Student: A tryptophan sits on a helix of the target, a disulfide oxidoreductase from Bacillales, with loops and basic side chains nearby. We start with an antibody Fv that faces this patch.

The target sequence is: MSQSHPVIEVFGADIICASCVNAPSSKDTYEWLQAAISRKYPEQPFTIRYIDIEGVIDNERDQDYANRIQEDEFFYPLVLVNDEVVGEGYVQIKPVFTALESAGFVPTEE

The starting Fv is: VH: EVQLQESGTELVKPGASVKISCKASGYTFTGYEDHWVKQRPEQGLEWIGYIDMENGDTKYNEKFKVKATLTADQSSSTAYMQLNSLTSEDSAVYFCKRTLKGYMALEYWGQGTTLTVSS VL: DIELTQSPSSLSASLGGKVTITCKASQDVDDDLGWYQHKPGKGPRLLIHYAILEQPGIPSRFRGSGSGRDYSFSISNLEGGDIATYYCLQYYGGYTFGGGTKLEIK

The two are predicted to dock like this:
């Protein structure tokens, strides 16, 4: 039986405030998550996507989240694992790992 | 880039107090904590405490609860540590560290403040 | 308070070799454990966080492992620039440094 692998989504935007420096960008959060998940769960496949909330969005679900961020319901970067929000703004790694393990990931010994 | 500047090196007498500052430049976002670490060459590193730069909440290592008082000025991005009733045991290098709350991968360190307590 | 017992307190190793440092917590710290390098005249440098995650720019020859109460840190292909004192730090409950390991390279 083949299982679909988890999908991680990072909704983000560029930083446009000149006085707002040295916070992680939404793209930095995406790259950090990809590296961290790969390090913690080697050889366990997952999909990670970056959605620019100010870019062209081609489906209603992603557009709905982008609109909600633009309406201040959420802070970007907004991170989902399998359709569940696991972090916004200051994304923490443990809720992400917990969600992946709930979806069947098993930490390897190393 | 975030840079932390600590106040200068201090030579002080036993029984006095000293206030060390740690000013950050290069950020305006909330959510940072300022941590303080004591370093003595033969005793290694000891964590003193932290202060939440946004709301002023503090946590202390019990060993330093009476010795140290942490404060912050959010508007200038400056954290302070006051050390009271100084003894020779307080002679050390004191580092400040600024870190994004809940995100250990992002931290910045000051250059260290050397405190010498001698009669 | 959570205590960390770091071993050994000092090491001597050859260029190109490998060393391993251990850190045992008095209780489970749920991988909230970091590894620092500290050289004289400089501030501490975080190498590894969350037990296994290398900081940006840290060479892969620095490795963290372990879980629960038992953590390890290794340096392979030792270089002269690795001469330092290394510390573990737990941040699960409060913040506690290990006693440190002085590394010499001969």
């Amino acid at each position: 039986m083949s299982q679909s692998h988890p999908v991680i989504e990072v909704f983000g935007a560029d930083i446009i405030c000149a006085s707002c420096v040295n916070a992680p960008s939404s793209k930095d959060t995406y790259e950090w998550l990809q590296a961290a998940i790969s390090r913690k769960y080697p050889e366990q496949p997952f999909t990670i996507r970056y959605i620019d909330i100010e870019g062209v969005i081609d489906n209603e679900r992603d557009q709905d989240y982008a609109n909600r961020i633009q309406e201040d319901e959420f802070f970007y970067p907004l991170v989902l694992v399998n359709d569940e929000v696991v972090g916004e703004g200051y994304v923490q790694i443990k809720p992400v790992f917990t969600a992946l393990e709930s979806a069947g990931f098993v930490p390897t010994e190393e | 880039e975030v840079q932390l500047q600590e106040s200068g090196t201090e030579l002080v007498k036993p029984g006095a107090s000293v206030k060390i500052s740690c000013k950050a430049s290069g950020y305006t976002f909330t959510g940072y904590e300022d941590h303080w670490v004591k370093q003595r060459p033969e005793q290694g590193l000891e964590w003193i405490g932290y202060i939440d730069m946004e709301n002023g909440d503090t946590k202390y290592n019990e060993k330093f609860k009476v010795k140290a008082t942490l404060t912050a000025d959010q508007s200038s991005s400056t954290a302070y540590m006051q050390l009271n009733s100084l003894t020779s045991e307080d002679s050390a290098v004191y580092f400040c560290k600024r870190t994004l709350k809940g995100y250990m991968a992002l931290e910045y360190w000051g250059q260290g403040t050397t405190l010498t307590v001698s009669s | 308070d959570i205590e960390l017992t770091q071993s050994p307190s000092s090491l001597s190793a050859s260029l190109g070799g490998k060393v391993t440092i251990t850190c045992k917590a008095s209780q489970d710290v749920d991988d909230d454990l970091g590894w620092y390098q500290h050289k004289p005249g400089k501030g501490p440098r975080l190498l590894i966080h969350y037990a296994i995650l290398e900081q940006p720019g840290i060479p892969s020859r620095f490795r963290g492992s372990g879980s629960g109460r038992d953590y390890s840190f290794s340096i392979s292909n030792l270089e002269g620039g690795d001469i330092a004192t290394y510390y573990c730090l737990q941040y699960y409950g409060g913040y506690t440094f290990g006693g440190g390991t002085k590394l010499e390279i001969k």

How should I read the results?

Tutor: Every structure and binding outcome here comes from computation, not measurement. Each round is compared with the incumbent, the best design so far. Numbering runs sequentially along each chain. Binder residues carry VH or VL, and unlabelled ones, like that tryptophan, Trp32, are the target's.

Student: We begin with VH Gly26Ala + Phe29Ser + Gly102Pro + Tyr103Leu. VH Gly26 grazes Val21 and Asn22, VH Phe29 rests on Cys20, VH Gly102 brushes Gln92, and VH Tyr103 lies against Trp32. What happens?

Tutor: The set is predicted to be tolerated, with no gain, so the incumbent stays. VH Ser29 loses Cys20, but VH Pro102 meets Tyr90 and VH Leu103 keeps Trp32. Losses and gains may cancel.

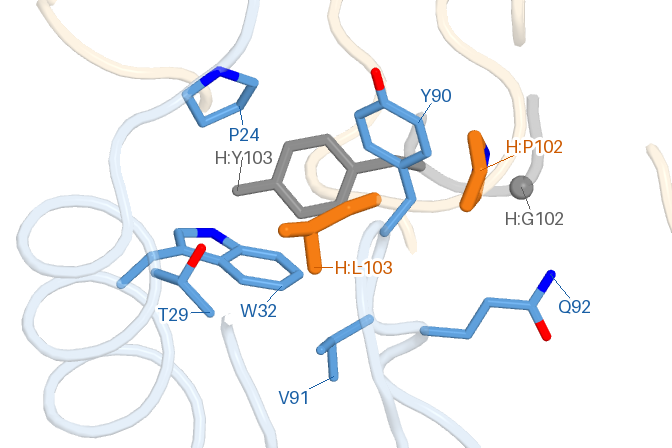
VH Tyr103Leu and Gly102Pro near Trp32, Tyr90 and Gln92, with old side chains gray, new ones orange and target residues blue. Throughout, dashed lines are the polar contacts of just the one model drawn; the text goes by what most predictions agree on, which may be fewer bonds.

Student: What about VH Tyr103Trp alone, at that CDR-H3 contact with Trp32?

Tutor: Predicted affinity is higher, and the swap is carried forward. The indole touches Thr29, Trp32 and Val91, and its backbone hydrogen-bonds with that of Val91. The larger ring probably bridges helix and loop better, burying more nonpolar surface.

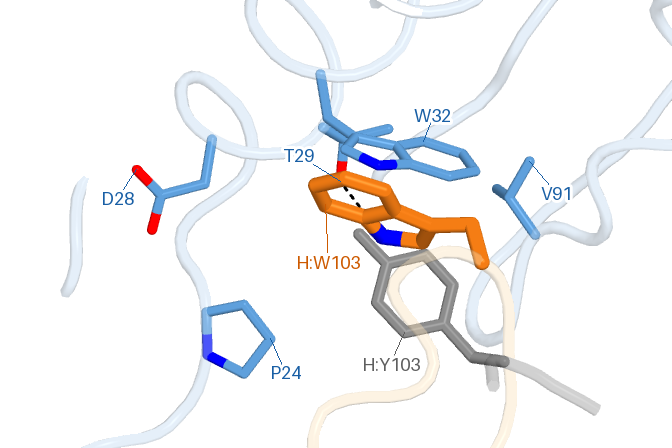
VH Tyr103Trp with Thr29, Trp32 and Val91.

Student: Next is VH Gly26Glu in CDR-H1, where the glycine backbone now hydrogen-bonds to Asn22.

Tutor: The modelled interaction is about unchanged, and the glycine stays. The glutamate and nearby binder residues bond to Asn22, while VH Thr28 loses Ser19. It looks like an even trade.

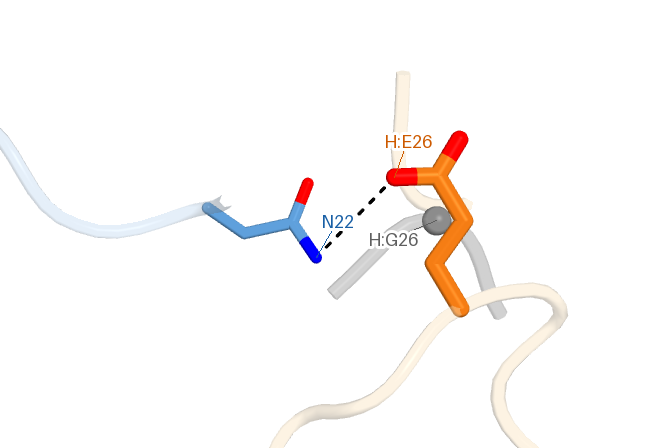
VH Gly26Glu beside Asn22.

Student: In CDR-L2, VL Ile52 leans on Arg39 and Lys40. How does VL Ile52Leu fare?

Tutor: It is predicted to be advantageous and joins the incumbent. Leucine keeps both contacts and makes a backbone hydrogen bond to Arg39. Framework residues VL Arg63, Gly64 and Gly66 gain bonds to Glu110, Arg39 and Glu109, respectively. Moving the side-chain branch outward may let this surface settle closer.

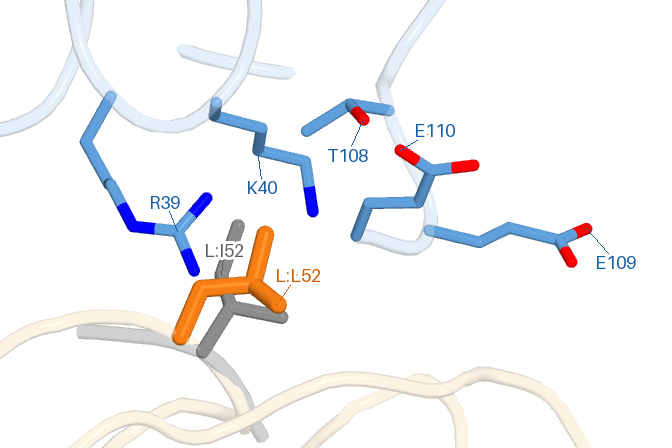
VL Ile52Leu with Arg39, Lys40, Glu109 and Glu110.

Student: Now VH Tyr32Arg + VH Lys101Arg + VH Gly102Lys + VL Leu53Ala. VH Tyr32 grazes Asn22, VH Lys101 lies on Tyr90, VH Gly102 skims Tyr90 through Gln92, and VL Leu53 covers Ala36 and Arg39.

Tutor: Predicted affinity is far lower, and the set is dropped. No reliable complex emerges, so there are no contacts to read. Added positive charge near a basic site could hurt, as could trimming the leucine, but their effects can't be separated.

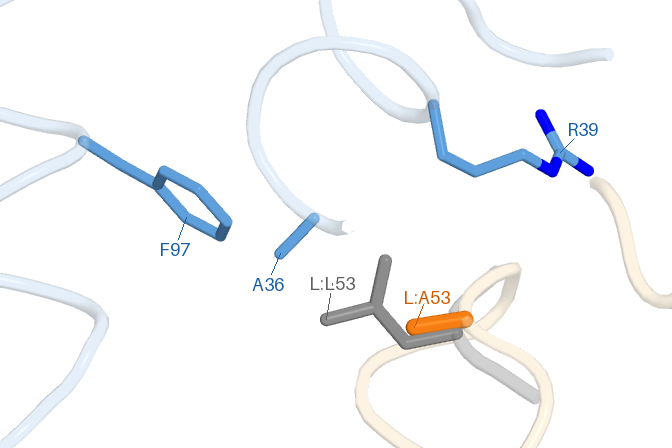
VL Leu53Ala near Ala36, Arg39 and Phe97, overlaid on the earlier design's pose.

Student: And VL Leu52His? The leucine sits against Arg39 and Lys40, with its backbone bonded to Arg39.

Tutor: That is predicted to be severely damaging, leaving the binding pose uncertain, so leucine stays. Isoleucine and leucine can both lie along the hydrocarbon stems of those basic residues. A flat, polar imidazole probably fits them poorly.

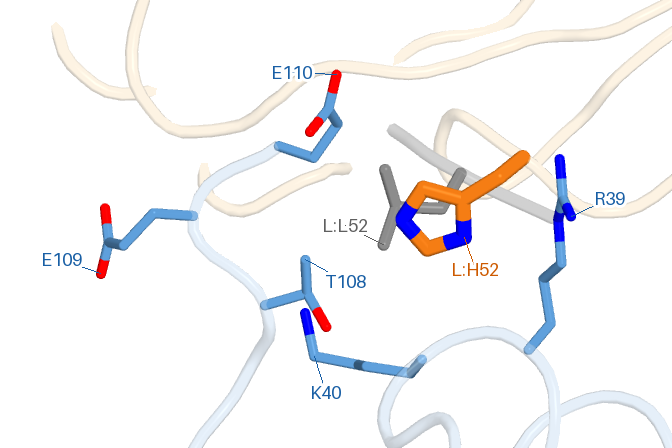
VL Leu52His with Arg39, Lys40 and Thr108 through Glu110.

Student: Take VH Gly31Asn + VL Asp32Phe + VL Leu52Thr + VL Pro56Gly. VH Gly31 brushes Tyr90, VL Asp32 forms a salt bridge with Lys94, VL Leu52 holds Arg39 and Lys40, and VL Pro56 touches Trp32.

Tutor: The modelled interaction gets much weaker, with no dependable pose, and nothing is kept. A charge pair and two nonpolar contacts are disturbed together, and any of them might be responsible.

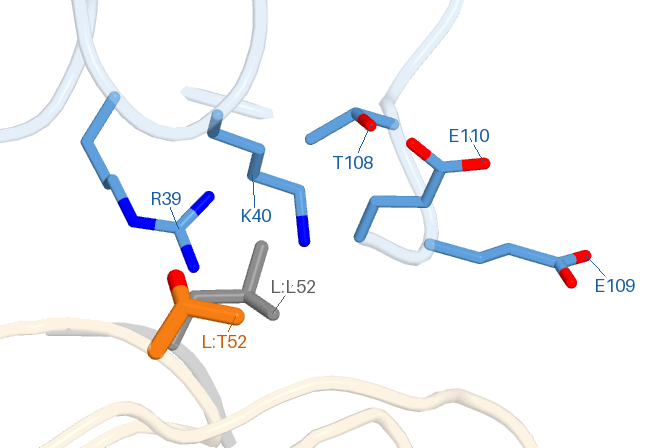
VL Leu52Thr near Arg39 and Lys40, superimposed on the earlier design's pose.

Student: VH Tyr32 only grazes Asn22. What does VH Tyr32Met do?

Tutor: It is predicted to be tolerated, without displacing the incumbent. Methionine finds no lasting contact, while VH Thr28 and Phe29 pick up Val21 and Asn22. The tyrosine seems to contribute little.

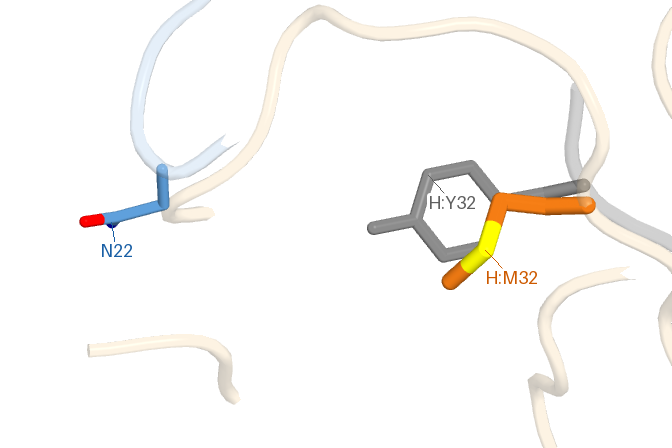
VH Tyr32Met near Asn22.

Student: Then comes VH Gly31Leu + VH Gly102Ser + VH Trp103Pro + VL Asp32Glu. Both glycines skim the Tyr90 loop, and VL Asp32 pairs with Lys94. VH Trp103 by now contacts Trp32, Leu33, Ala36 and Val91 through Ile93, still bonding to the Val91 backbone.

Tutor: Predicted affinity is lower, so the incumbent stands. VH Leu31 reaches Tyr90 and VL Glu32 keeps the salt bridge, but VH Pro103 retains only Trp32, Val91 and Ile93. The Val91 bond disappears, consistent with proline lacking an amide hydrogen. That is a plausible cause, though it isn't isolated.

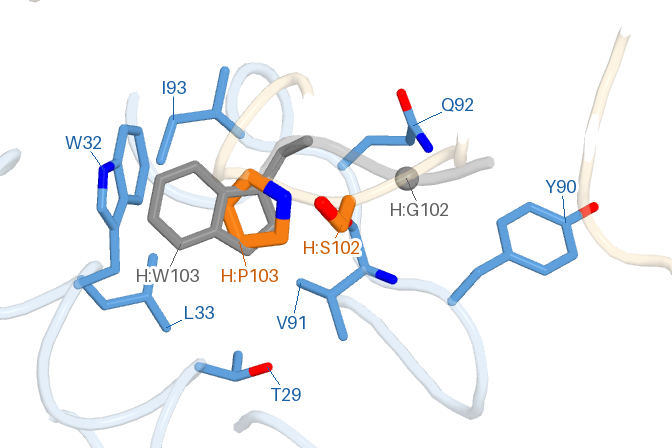
VH Trp103Pro and Gly102Ser with Trp32, Leu33 and Tyr90 through Ile93.

Student: Consider VH Gly102Ile + VH Leu106Lys + VL Asp30Trp + VL Asp32Tyr. VH Gly102 skims the Tyr90 loop, VH Leu106 touches Pro24 and Trp32, and both CDR-L1 aspartates pair with Lys94.

Tutor: This combination is predicted to be very damaging and is discarded. The Fv can't be placed with confidence. Lys94 loses both acidic partners and a charge replaces a nonpolar contact, so there are several suspects.

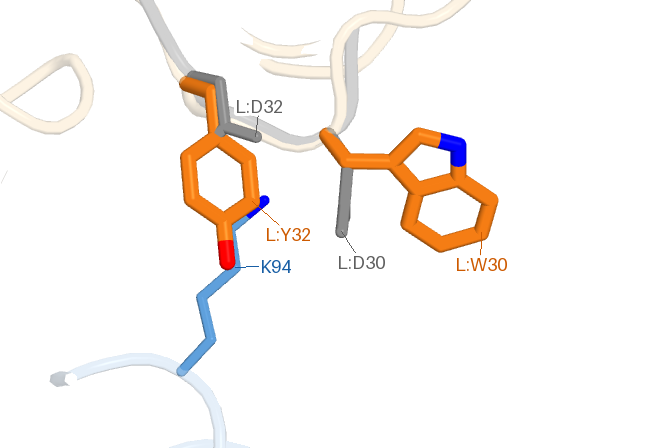
VL Asp32Tyr and Asp30Trp near Lys94, laid over the earlier design's pose.

Student: What if the only swap is VH Trp103Thr, where the indole spans the Trp32 helix and the Val91 loop?

Tutor: The modelled interaction gets far weaker, and tryptophan stays. Threonine makes no stable contact, and VH Met104 and VL Pro56 also come off Trp32. A short, polar side chain apparently cannot fill this hydrophobic space, and its neighbours shift with it.

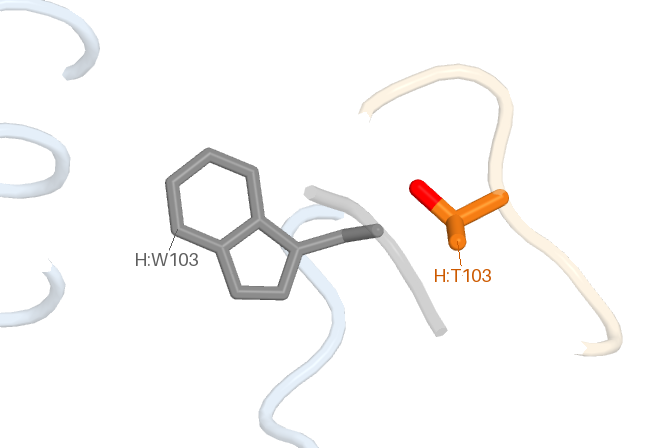
VH Trp103Thr, with the old binder laid onto the new pose and no target residue near enough to draw.

Student: Now VH Thr28Val + Tyr32Val + Gly102Ser + Trp103Phe. The first three old residues lightly touch Ser19, Asn22 and the Tyr90 loop, respectively, and VH Trp103 sits between Trp32 and Val91.

Tutor: Predicted affinity is higher, and all four enter the incumbent. VH Val28 rests on Ser19 and forms backbone hydrogen bonds with Cys20 and Val21. VH Ser102 meets Tyr90, VH Lys101 gains a backbone bond to Gln92, and VH Val32 has no steady partner. VH Phe103 keeps the Val91 bond and the indole's contacts apart from Ala36. The extra backbone bonding may help, but no single swap can take the credit.

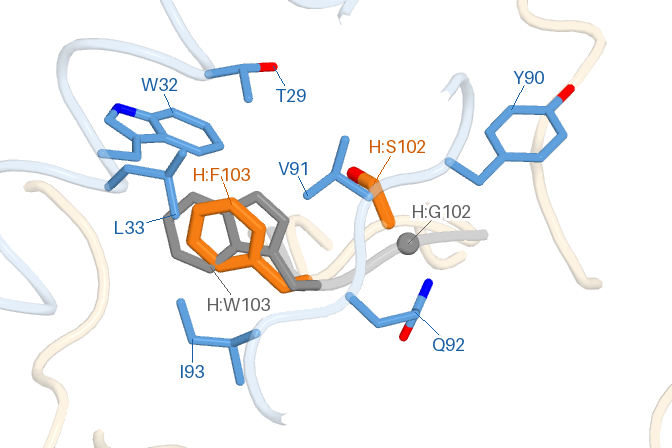
VH Trp103Phe and Gly102Ser with Trp32, Leu33 and Tyr90 through Ile93.

Student: VL Glu54 starts out in a salt bridge with Arg39 but now hardly reaches it. How does VL Glu54Gln do?

Tutor: Predicted affinity is essentially level, and the swap isn't kept. Glutamine has no persistent contact. A charge pair that has already drifted apart probably costs little to remove.

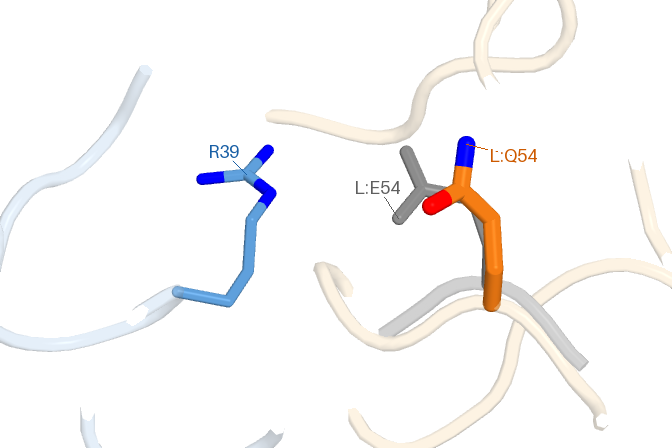
VL Glu54Gln near Arg39.

Student: And VH Lys101Pro? The lysine lies on Tyr90, and its backbone bonds to Gln92.

Tutor: Proline is predicted to be tolerated, though the incumbent remains. The Gln92 bond survives, while this position's contact with Tyr90 goes, as does a hydrogen bond from VH Glu54 to Tyr90. The lysine side chain appears dispensable.

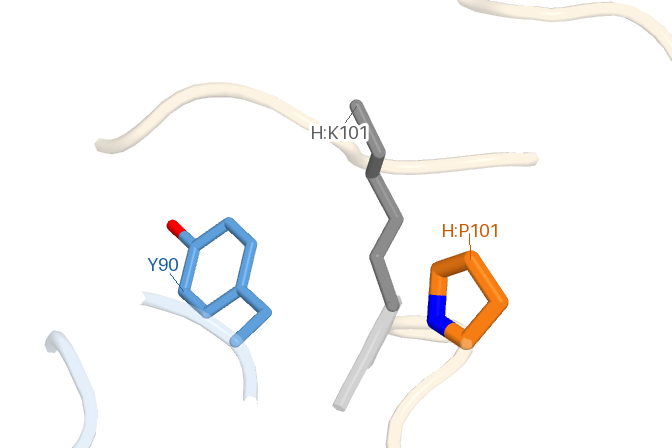
VH Lys101Pro beside Tyr90.

Student: What about VL Leu53Thr, where the leucine covers Ala36 and Arg39?

Tutor: Predicted affinity is much lower, with no trustworthy pose, so leucine is retained. Threonine is shorter and more polar, and presumably covers the helix poorly. The earlier set containing alanine here fits that reading, although other swaps came with it.

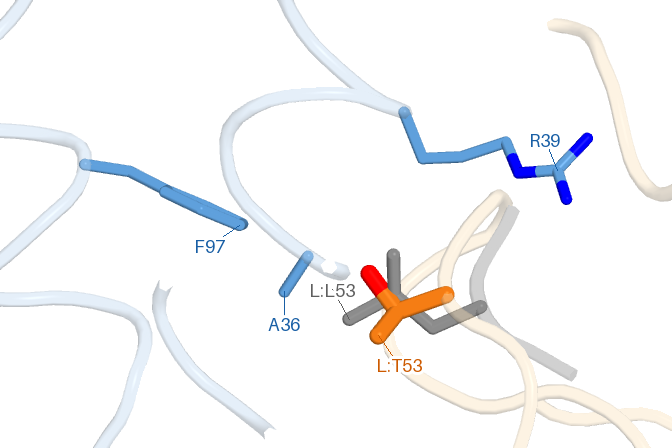
VL Leu53Thr with Ala36, Arg39 and Phe97.

Student: VH Asn55 in CDR-H2 has no regular contact with the target. What comes of VH Asn55Ser?

Tutor: The modelled interaction stays about the same, and so does the incumbent. Serine finds no partner either, as might be expected outside the interface.

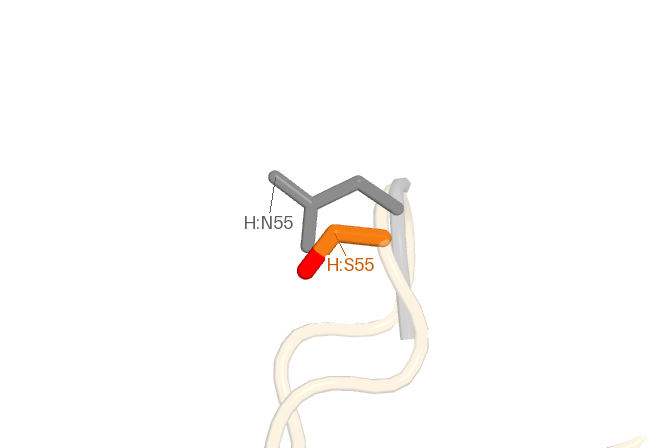
VH Asn55Ser, with no target residue close enough to show.

Student: Next, VH Phe103Met. The ring touches Trp32, Leu33 and Val91 through Ile93, and the backbone bonds to Val91.

Tutor: It is predicted to be tolerated but no better, so phenylalanine stays. Methionine keeps all those contacts, including the bond. This suggests the position needs hydrophobic bulk and reach more than an aromatic ring.

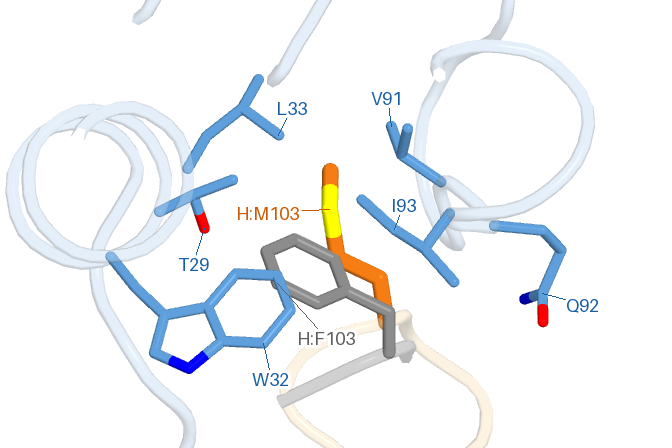
VH Phe103Met with Trp32, Leu33, Val91, Gln92 and Ile93.

Student: And VH Leu100Lys, where the CDR-H3 leucine rests on Pro24?

Tutor: The modelled interaction gets much weaker, and the swap is rejected. The lysine lies on Tyr90 instead of Pro24. VH Glu54 loses its bond to Tyr90, and VH Lys101 loses both Tyr90 and Gln92. A charged side chain probably suits Pro24 poorly and unsettles the loop.

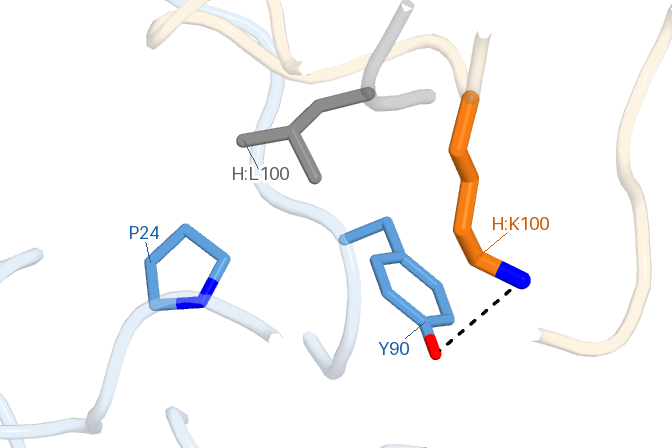
VH Leu100Lys with Pro24 and Tyr90.

Student: So which design is best overall?

Tutor: The one carrying VH Thr28Val + VH Tyr32Val + VH Gly102Ser + VH Tyr103Phe + VL Ile52Leu, having passed through tryptophan at VH 103. Its predicted affinity is far higher than at the start, and its interface is modelled with confidence.

Its sequence is: VH: EVQLQESGTELVKPGASVKISCKASGYVFTGVEDHWVKQRPEQGLEWIGYIDMENGDTKYNEKFKVKATLTADQSSSTAYMQLNSLTSEDSAVYFCKRTLKSFMALEYWGQGTTLTVSS VL: DIELTQSPSSLSASLGGKVTITCKASQDVDDDLGWYQHKPGKGPRLLIHYALLEQPGIPSRFRGSGSGRDYSFSISNLEGGDIATYYCLQYYGGYTFGGGTKLEIK

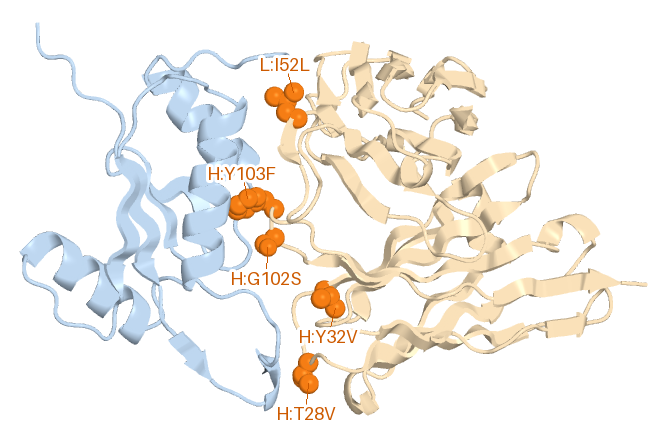
The whole final complex, with the target pale blue, the binder pale orange and side chains that differ from the start as orange spheres.

Student: What does this target want from a binder?

Tutor: The predictions favor a large hydrophobic residue at VH 103, such as phenylalanine, tryptophan or methionine, lying between Trp32 and Val91 and bonding to the Val91 backbone. They favor leucine at VH 100 on Pro24, and leucines at VL 52 and 53 along Ala36, Arg39 and Lys40.

Around that core, the best model pairs VL Asp30 and Asp32 with Lys94, and VL Asp31 with Lys40, though no swap tests these aspartates alone. Backbone bonds from VH Val28 to Cys20 and Val21, and from the VL framework to Arg39 and Glu109, line the edges. VH 26, 32, 55 and 101 and VL 54 appear more forgiving.

Above all, the predictions argue against short, polar or charged replacements in the nonpolar core: threonine at VH 103 or VL 53, histidine at VL 52 and lysine at VH 100 are each predicted to be severely damaging on their own.